Scientist: The target is bacterial ribosome-binding factor A: MPRRIERLNEQLKRELAIHIRGGLRDPRIQGVAVTAVRTTPDLNLARVLVRLEGTDAEKRQTLDGLDRAAPFLRRMLGRELRIRRVPELDFREDVSQQRADRIDELLSEVRPEGGWSEEEPDDDGLES

The starting minibinder is: GPEELPEEVERKLREFLRNFRNEIRSILSANDEDELPFIIAEKGEEYADKFIDFLEALAKAKQ

Computed backbone of the complex, before any changes:
């Protein structure tokens, strides 16, 4: 089961990337990259993470467009992957880069004068 | 004080990471193998947001 879900996630990611990049004719769906697919264990839902560009309003419009295209995308997936039950698609923005950037920014703000300690971590409490 | 000492900031950071590691260990022992990849991915995103909240609080304390 877990290895089947991992394979399904990889297949869904590849096919969605192809159909979103080349199969949708909505000009508002541009600059979309599928970065990950995570399918629930019951195979009912696939969370599709997408990297988006633009303003918050433009990103919302793109996500709305993807949601409206979901029935078409599911039909294509069923045909291409030869599966009868295609998970529902839940499109979400991949904010992993924004998180990383924010963490970097905050680490600079809280960075001690003279930098971080170079000594080995004081983590003997982790070795109880 | 209005600014954290370097050792205090590093200590707080290590404590946060230790708590996250301990929660991951608990998830690994308490859940079915079929559920683990989904749960770990969701928990990872949750803890990234918690880490941002933690750092924001530290940055505000330096004000």
């Amino acid at each position: 089961m877990p290895r089947r879900i991992e394979r399904l996630n990889e297949q869904l990611k590849r096919e969605l990337a192809i159909h979103i990049r080349g199969g949708l004719r909505d000009p508002r769906i541009q600059g979309v990259a599928v970065t990950a697919v995570r399918t629930t264990p019951d195979l009912n839902l696939a969370r599709v993470l997408v990297r988006l560009e633009g303003t918050d309003a433009e990103k919302r419009q793109t996500l709305d467009g993807l949601d409206r295209a979901a029935p078409f995308l599911r039909r294509m997936l069923g045909r291409e992957l030869r599966i009868r039950r295609v998970p529902e698609l839940d499109f979400r923005e991949d904010v992993s880069q924004q998180r990383a950037d924010r963490i970097d920014e905050l680490l600079s703000e809280v960075r001690p004068e003279g930098g971080w300690s170079e000594e080995e971590p004081d983590d003997d409490g982790l070795e109880s | 004080g209005p600014e954290e000492l370097p050792e205090e900031v590093e200590r707080k950071l290590r404590e946060f990471l230790r708590n996250f590691r301990n929660e991951i260990r608990s998830i690994l022992s308490a859940n079915d193998e079929d559920e683990l990849p989904f749960i770990i991915a969701e928990k990872g995103e949750e803890y990234a947001d918690k880490f941002i909240d933690f750092l924001e609080a530290l940055a505000k304390a330096k004000q």

Colleague: Every structure and binding outcome here is computed, not measured.

Scientist: Is binding increased, decreased or unchanged by L55F/L58F in the binder?

Colleague: Greatly decreased, in the prediction. Binder L55 rests against target I103, L106 and L107, and binder L58 against target V110. With both phenylalanines, no reliable binding arrangement emerges, perhaps because the rings crowd this hydrophobic helix face. The starting design stays.

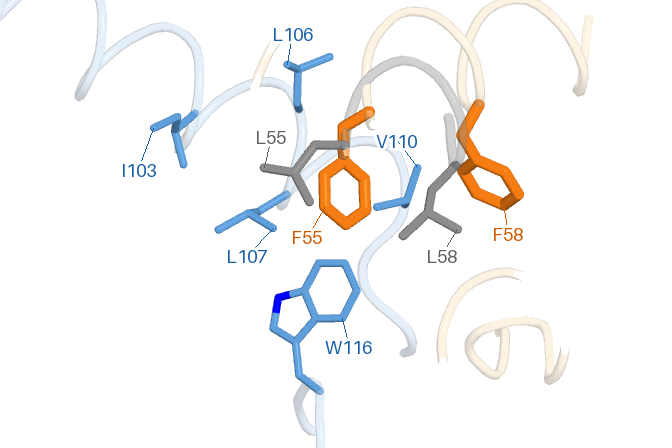
L55F/L58F near target I103, L106, L107, V110 and W116, with old side chains gray, new ones orange and target residues blue. Each close-up shows one of several predicted models, with close polar atoms joined by dashes; the text counts only contacts that most of the models share.

Scientist: Does V9I/A41P gain or lose affinity compared with the start?

Colleague: It gains predicted affinity and becomes the best design so far. In the binder's first helix, I9 reaches target W116, which the smaller valine does not, and binder L13 joins it. In the second helix, proline keeps alanine's contact with target R38. The added hydrophobic packing may help, but neither replacement is tested alone.

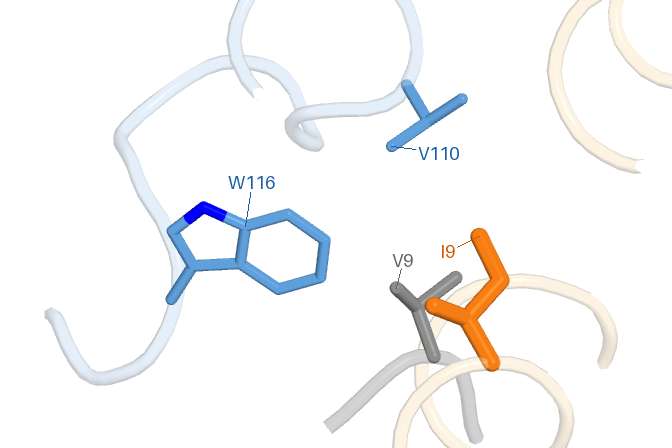
V9I beside target V110 and W116.

Scientist: Building on that, does P37E/K62R give the target a stronger partner?

Colleague: No, an equivalent one is predicted, so it is not kept. Binder E37 meets target I5, and binder E33 gains a salt bridge to target R3. However, the new glutamate lies near the target's negative E6, possibly offsetting those gains. Binder R62 still touches target V110 but lacks lysine's backbone hydrogen bonds.

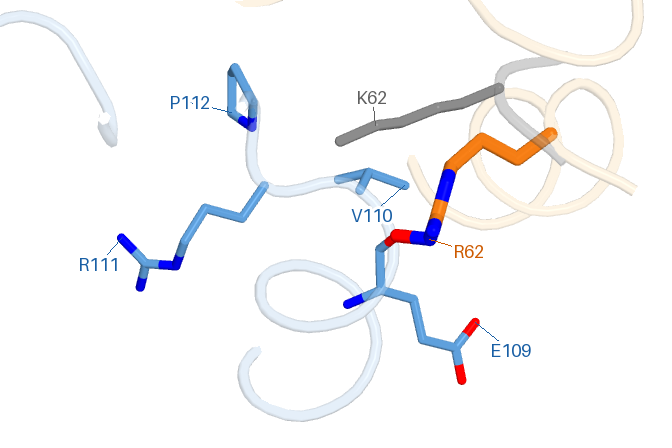
K62R beside target E109, V110, R111 and P112.

Scientist: What does D34F/E45Y/E56D/A59M do to affinity?

Colleague: It lowers predicted affinity sharply, leaving no dependable complex. Binder E45 and E56 form salt bridges with target R38 and R102. Removing one charge and shortening the other side chain could be responsible, though the bulkier residues at binder positions 34 and 59 may contribute.

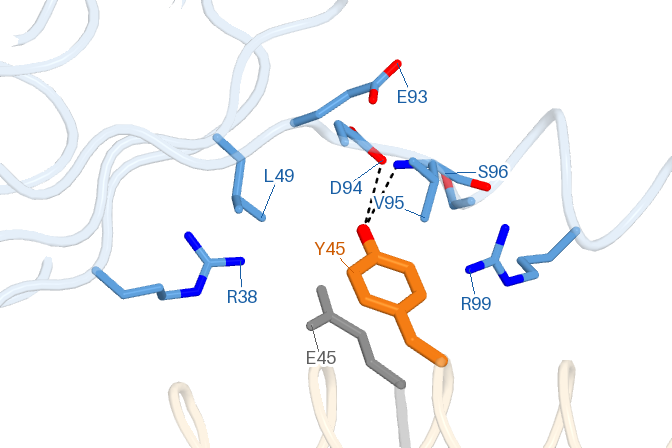
E45Y with nearby target residues, including R38 and R99.

Scientist: Does I9L/E56I improve complementarity at the interface?

Colleague: No, modelled binding is far worse, and the binder's placement is uncertain. Isoleucine cannot reproduce binder E56's charge pairing with target R102, and leucine may fit target W116 differently from binder I9.

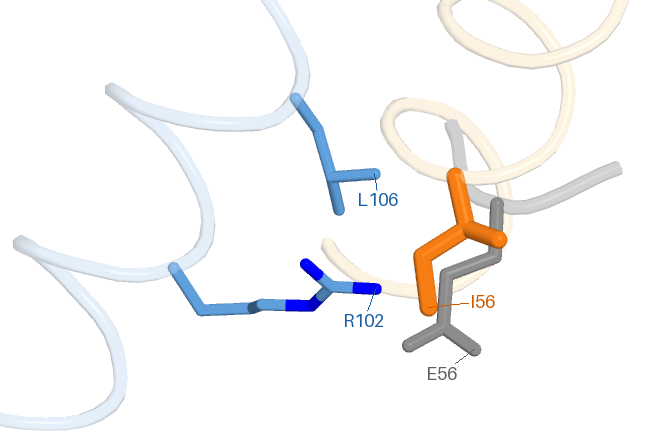
E56I laid onto the earlier design's pose, beside target R102 and L106.

Scientist: What does L28R/P37E/K62R do to binding?

Colleague: It weakens predicted binding. The binder shifts, gaining contacts with target D104 and L107 while its I9 and L13 leave target W116. Since P37E/K62R alone is neutral, L28R is implicated, although neither residue at that position steadily touches the target, so the mechanism is unclear.

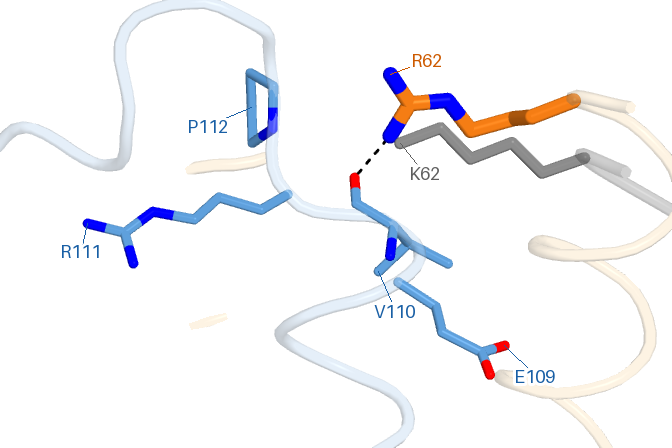
K62R with target E109, V110, R111 and P112.

Scientist: How would you classify the effect of E35A/A48E/D49A/K62E on binding?

Colleague: As a large predicted decrease. D49A removes a salt bridge to target R99, which the new binder E48 only grazes. E35A loosens contact with target P41, and K62E gives up the hydrogen bonds to the target backbone at V110 and R111. These losses probably add up.

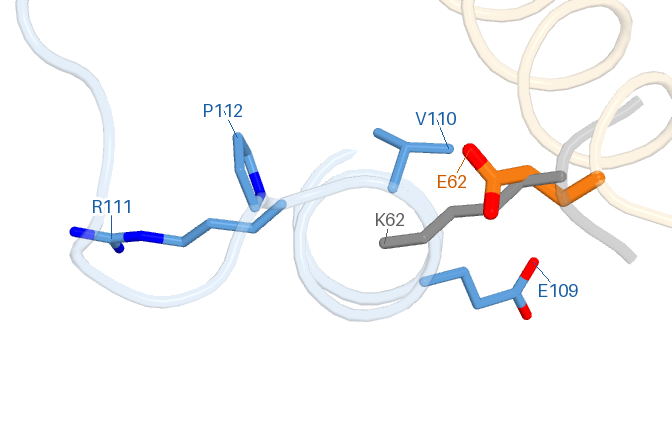
K62E near target E109, V110, R111 and P112.

Scientist: Does the F38M/E42Q/I52L candidate gain or lose affinity?

Colleague: It loses much of its computed affinity, with no convincing placement. Binder F38 lies against target R38, T40 and R47, and binder E42 pairs with both arginines, so an aromatic ring and a charge disappear together. I52L also reshapes a side chain nestled against target R99, R102 and I103.

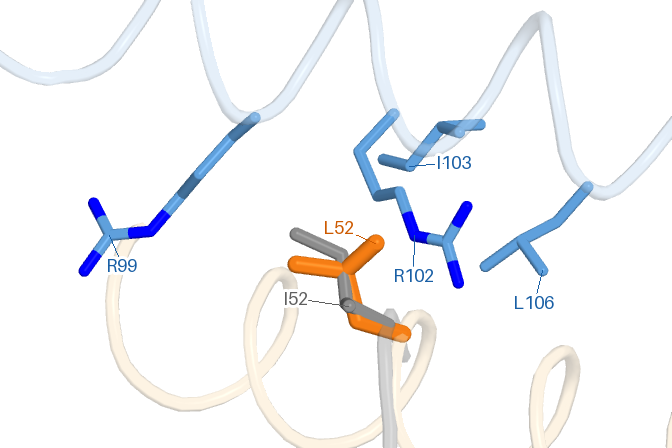
I52L beside target R99, R102, I103 and L106.

Scientist: Does E33G/D34I/E35R/I52V make a stronger partner than the best design so far?

Colleague: No, a far weaker one is predicted, without a trustworthy complex. The binder sheds acidic side chains near target M1, P2 and P41, which may suit this arginine-rich target poorly. Valine also offers target I103 less hydrophobic surface than binder I52 does.

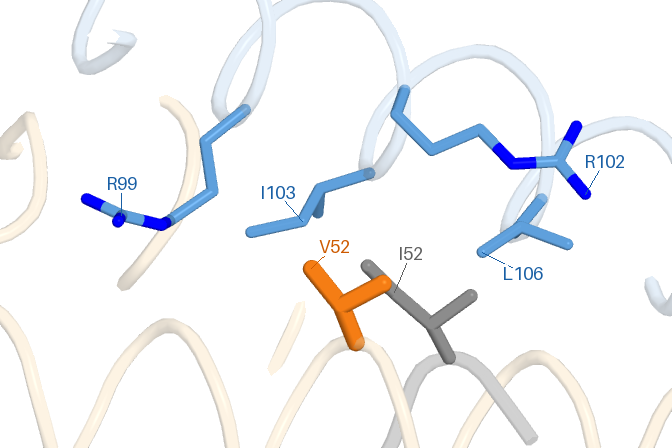
I52V beside target R99, R102, I103 and L106.

Scientist: How does L55V/K62N affect affinity?

Colleague: Expected affinity falls steeply, and no clear bound structure emerges. Valine may be too short to fill binder L55's place against target I103, L106 and L107. Asparagine may likewise miss the target backbone that binder K62 reaches.

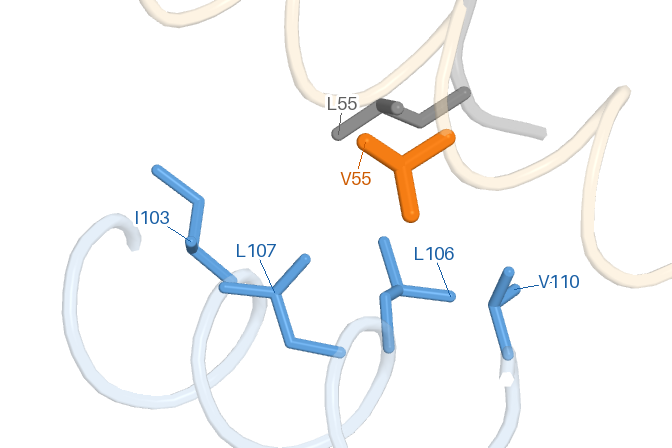
L55V near target I103, L106, L107 and V110.

Scientist: Does L13A/F38V/E42L improve the fit to the target?

Colleague: No, predicted binding worsens greatly. All three positions lose their target partners: W116 for binder L13, and the patch around R38 and R47 for binder F38 and E42. The binder shifts, and a new contact between its L58 and target V110 apparently cannot compensate.

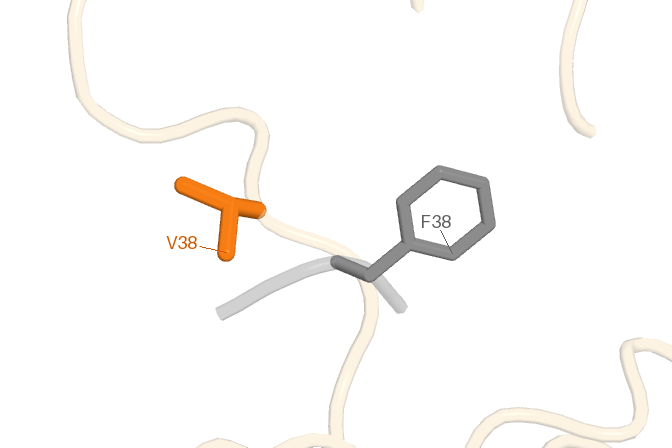
F38V, with the old binder laid onto the new pose and no target residue close enough to draw.

Scientist: What happens to binding with E33L/E42A/E45D/A59E?

Colleague: It weakens markedly in the prediction, with no settled arrangement. Alanine cannot keep binder E42's salt bridges to target R38 and R47, and A59E may put like charges together near target E109. The effects of the four replacements cannot be separated here.

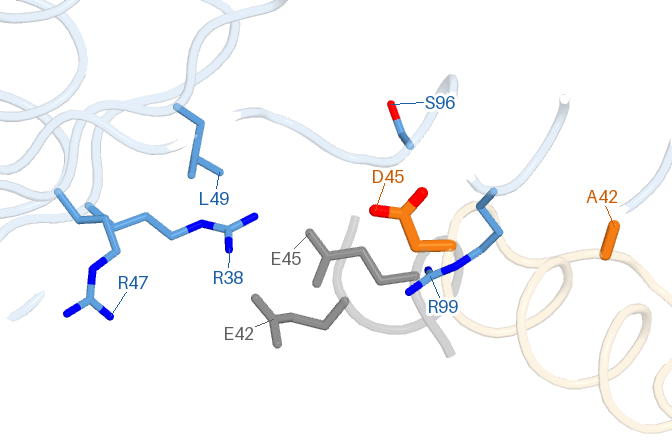
E45D and E42A near target R38, R47, L49, S96 and R99.

Scientist: Is binding increased, decreased or unchanged with L17F/G44E/K62R?

Colleague: Increased, as modelled, and this becomes the best design so far. Binder positions 17 and 44 have no steady target contact before or after, and binder R62 sits against target V110 as lysine does. The contacts do not explain the gain.

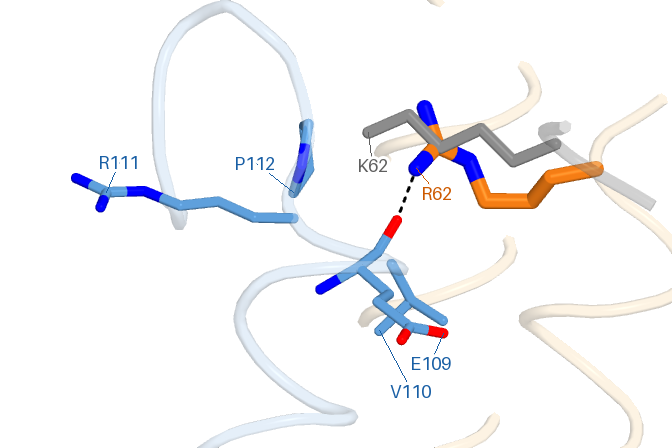
K62R alongside target E109, V110, R111 and P112.

Scientist: Does adding P37E/E45D/D53E/F54L gain or lose affinity?

Colleague: It gains predicted affinity, and all four carry forward. Binder D45 forms salt bridges with both target R38 and R99, whereas glutamate bridges only the former. Binder E37 and D34 engage target I5, and binder E33 pairs with target R3. These additions plausibly outweigh repulsion between binder E37 and target E6. Binder positions 53 and 54 make no lasting target contact.

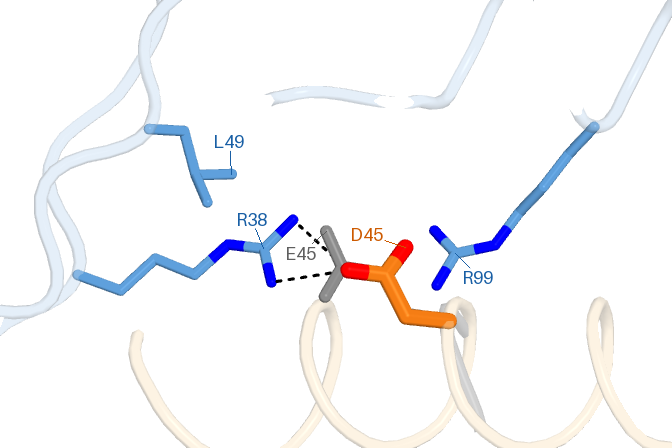
E45D beside target R38, L49 and R99.

Scientist: Does I9M/E10A/E33M/E42D give the target a stronger partner?

Colleague: No, a weaker one is expected. Binder positions 9 and 10 let go of target W116, with the methionine touching target V110 instead. Binder M33 contacts target R3 without a salt bridge. Binder D42 keeps target R47 but loses target R38, suggesting that length matters there alongside charge.

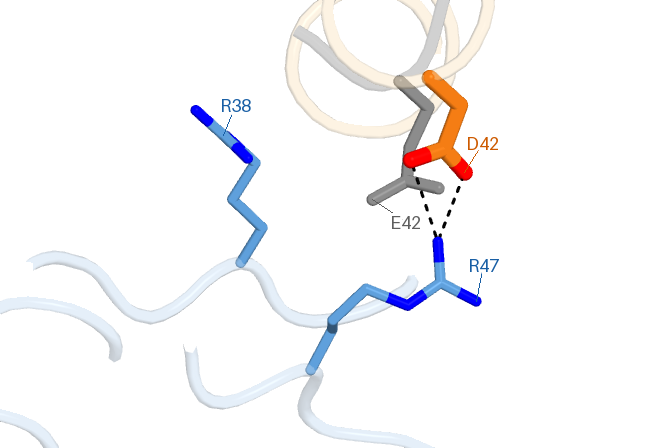
E42D beside target R38 and R47.

Scientist: What does I9R/L55H do to affinity?

Colleague: It lowers computed affinity drastically, leaving the complex unresolved. Both replacements put polar side chains at hydrophobic contacts, one facing target W116 and the other target I103, L106 and L107. Burying those polar groups is probably costly.

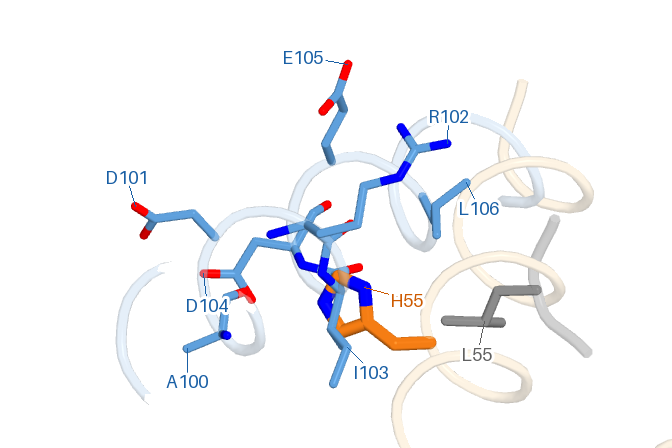
L55H laid onto the earlier design's pose, near target A100 through L106.

Scientist: Does R14K/D34A/E42Q improve complementarity?

Colleague: No, modelled binding is much worse. Lysine fails to keep binder R14's salt bridge to target D122. D34A trades a hydrogen bond to the backbone of target I5 for contact with target P41. The neutral binder Q42 merely brushes target R47, losing both of glutamate's salt bridges.

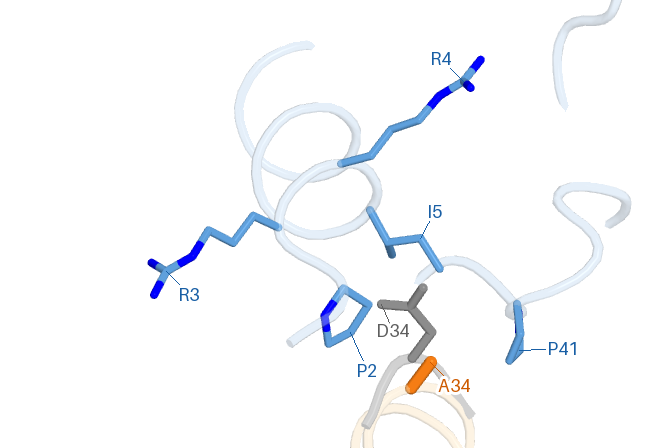
D34A near target P2, R3, R4, I5 and P41.

Scientist: What does E7Q/P41L/E42A/I52F do to binding?

Colleague: It severely weakens predicted binding, with no credible placement. Binder E42's charge is removed again, and P41L alters a contact with target R38. Phenylalanine may also be too bulky for binder I52's site on the target helix. Binder E7 has no steady contact to lose.

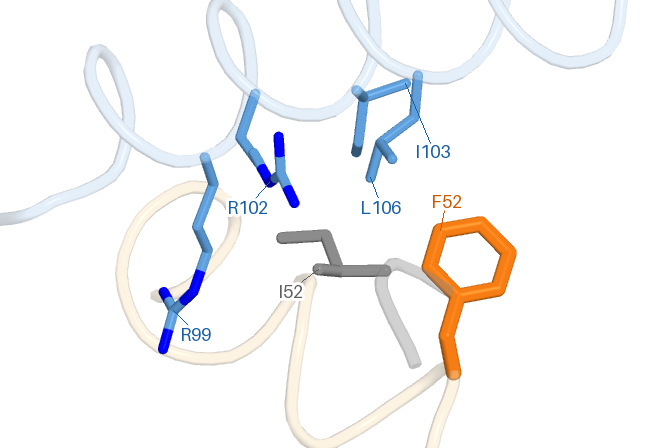
I52F laid onto the earlier design's pose, beside target R99, R102, I103 and L106.

Scientist: How would you classify binding after R14K/F38Y/I52V/L55E?

Colleague: Greatly decreased, in a prediction that yields no reliable complex. L55E would press a charge against target I103, L106 and L107, a likely penalty. The other replacements alter side chains that contact target D122, T40 and R102, so none takes sole blame.

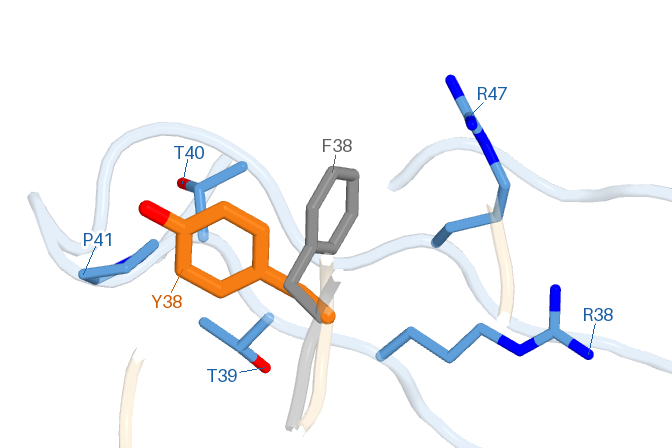
F38Y laid onto the earlier design's pose, near target R38, T39, T40, P41 and R47.

Scientist: Which design is best overall?

Colleague: The one combining V9I/A41P, L17F/G44E/K62R and P37E/E45D/D53E/F54L. It is predicted to bind far better than the start, with a confidently modelled interface. Its sequence is: GPEELPEEIERKLREFFRNFRNEIRSILSANDEDELEFIIPEKEDEYADKFIELLEALAKARQ

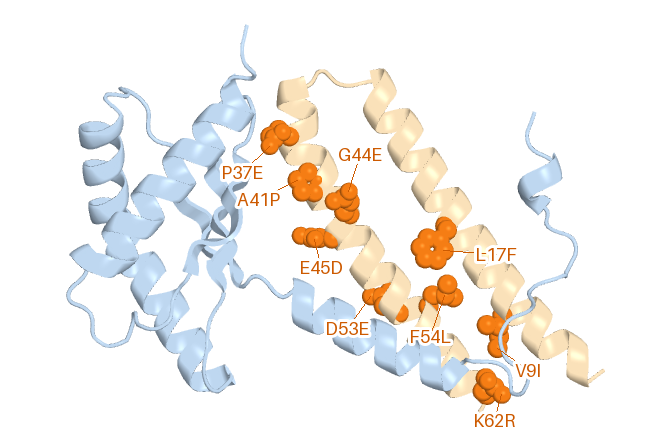
The final complex, with the target pale blue, the binder pale orange and side chains that differ from the start as orange spheres.

Scientist: What does this target want from a binder?

Colleague: The predictions favor acidic side chains at binder positions 33, 42, 45, 49 and 56, facing target R3, R38, R47, R99 and R102. Glutamate appears preferable at binder position 42, while aspartate serves at 45.

They also favor hydrophobic packing: binder F51, I52 and L55 on the target helix around I103, binder F38 on target R38 through T40, and binder I9 and L13 on target W116. At the edges, binder D34 and R62 hydrogen bond to the target backbone, and binder R14 pairs with target D122.

They argue against stripping the acidic contacts, making the hydrophobic ones polar, or reshaping binder I52 and L55. Every candidate replacing binder F38, E42, I52, L55 or E56 fares worse, though always with other replacements present, so each position's importance remains an inference.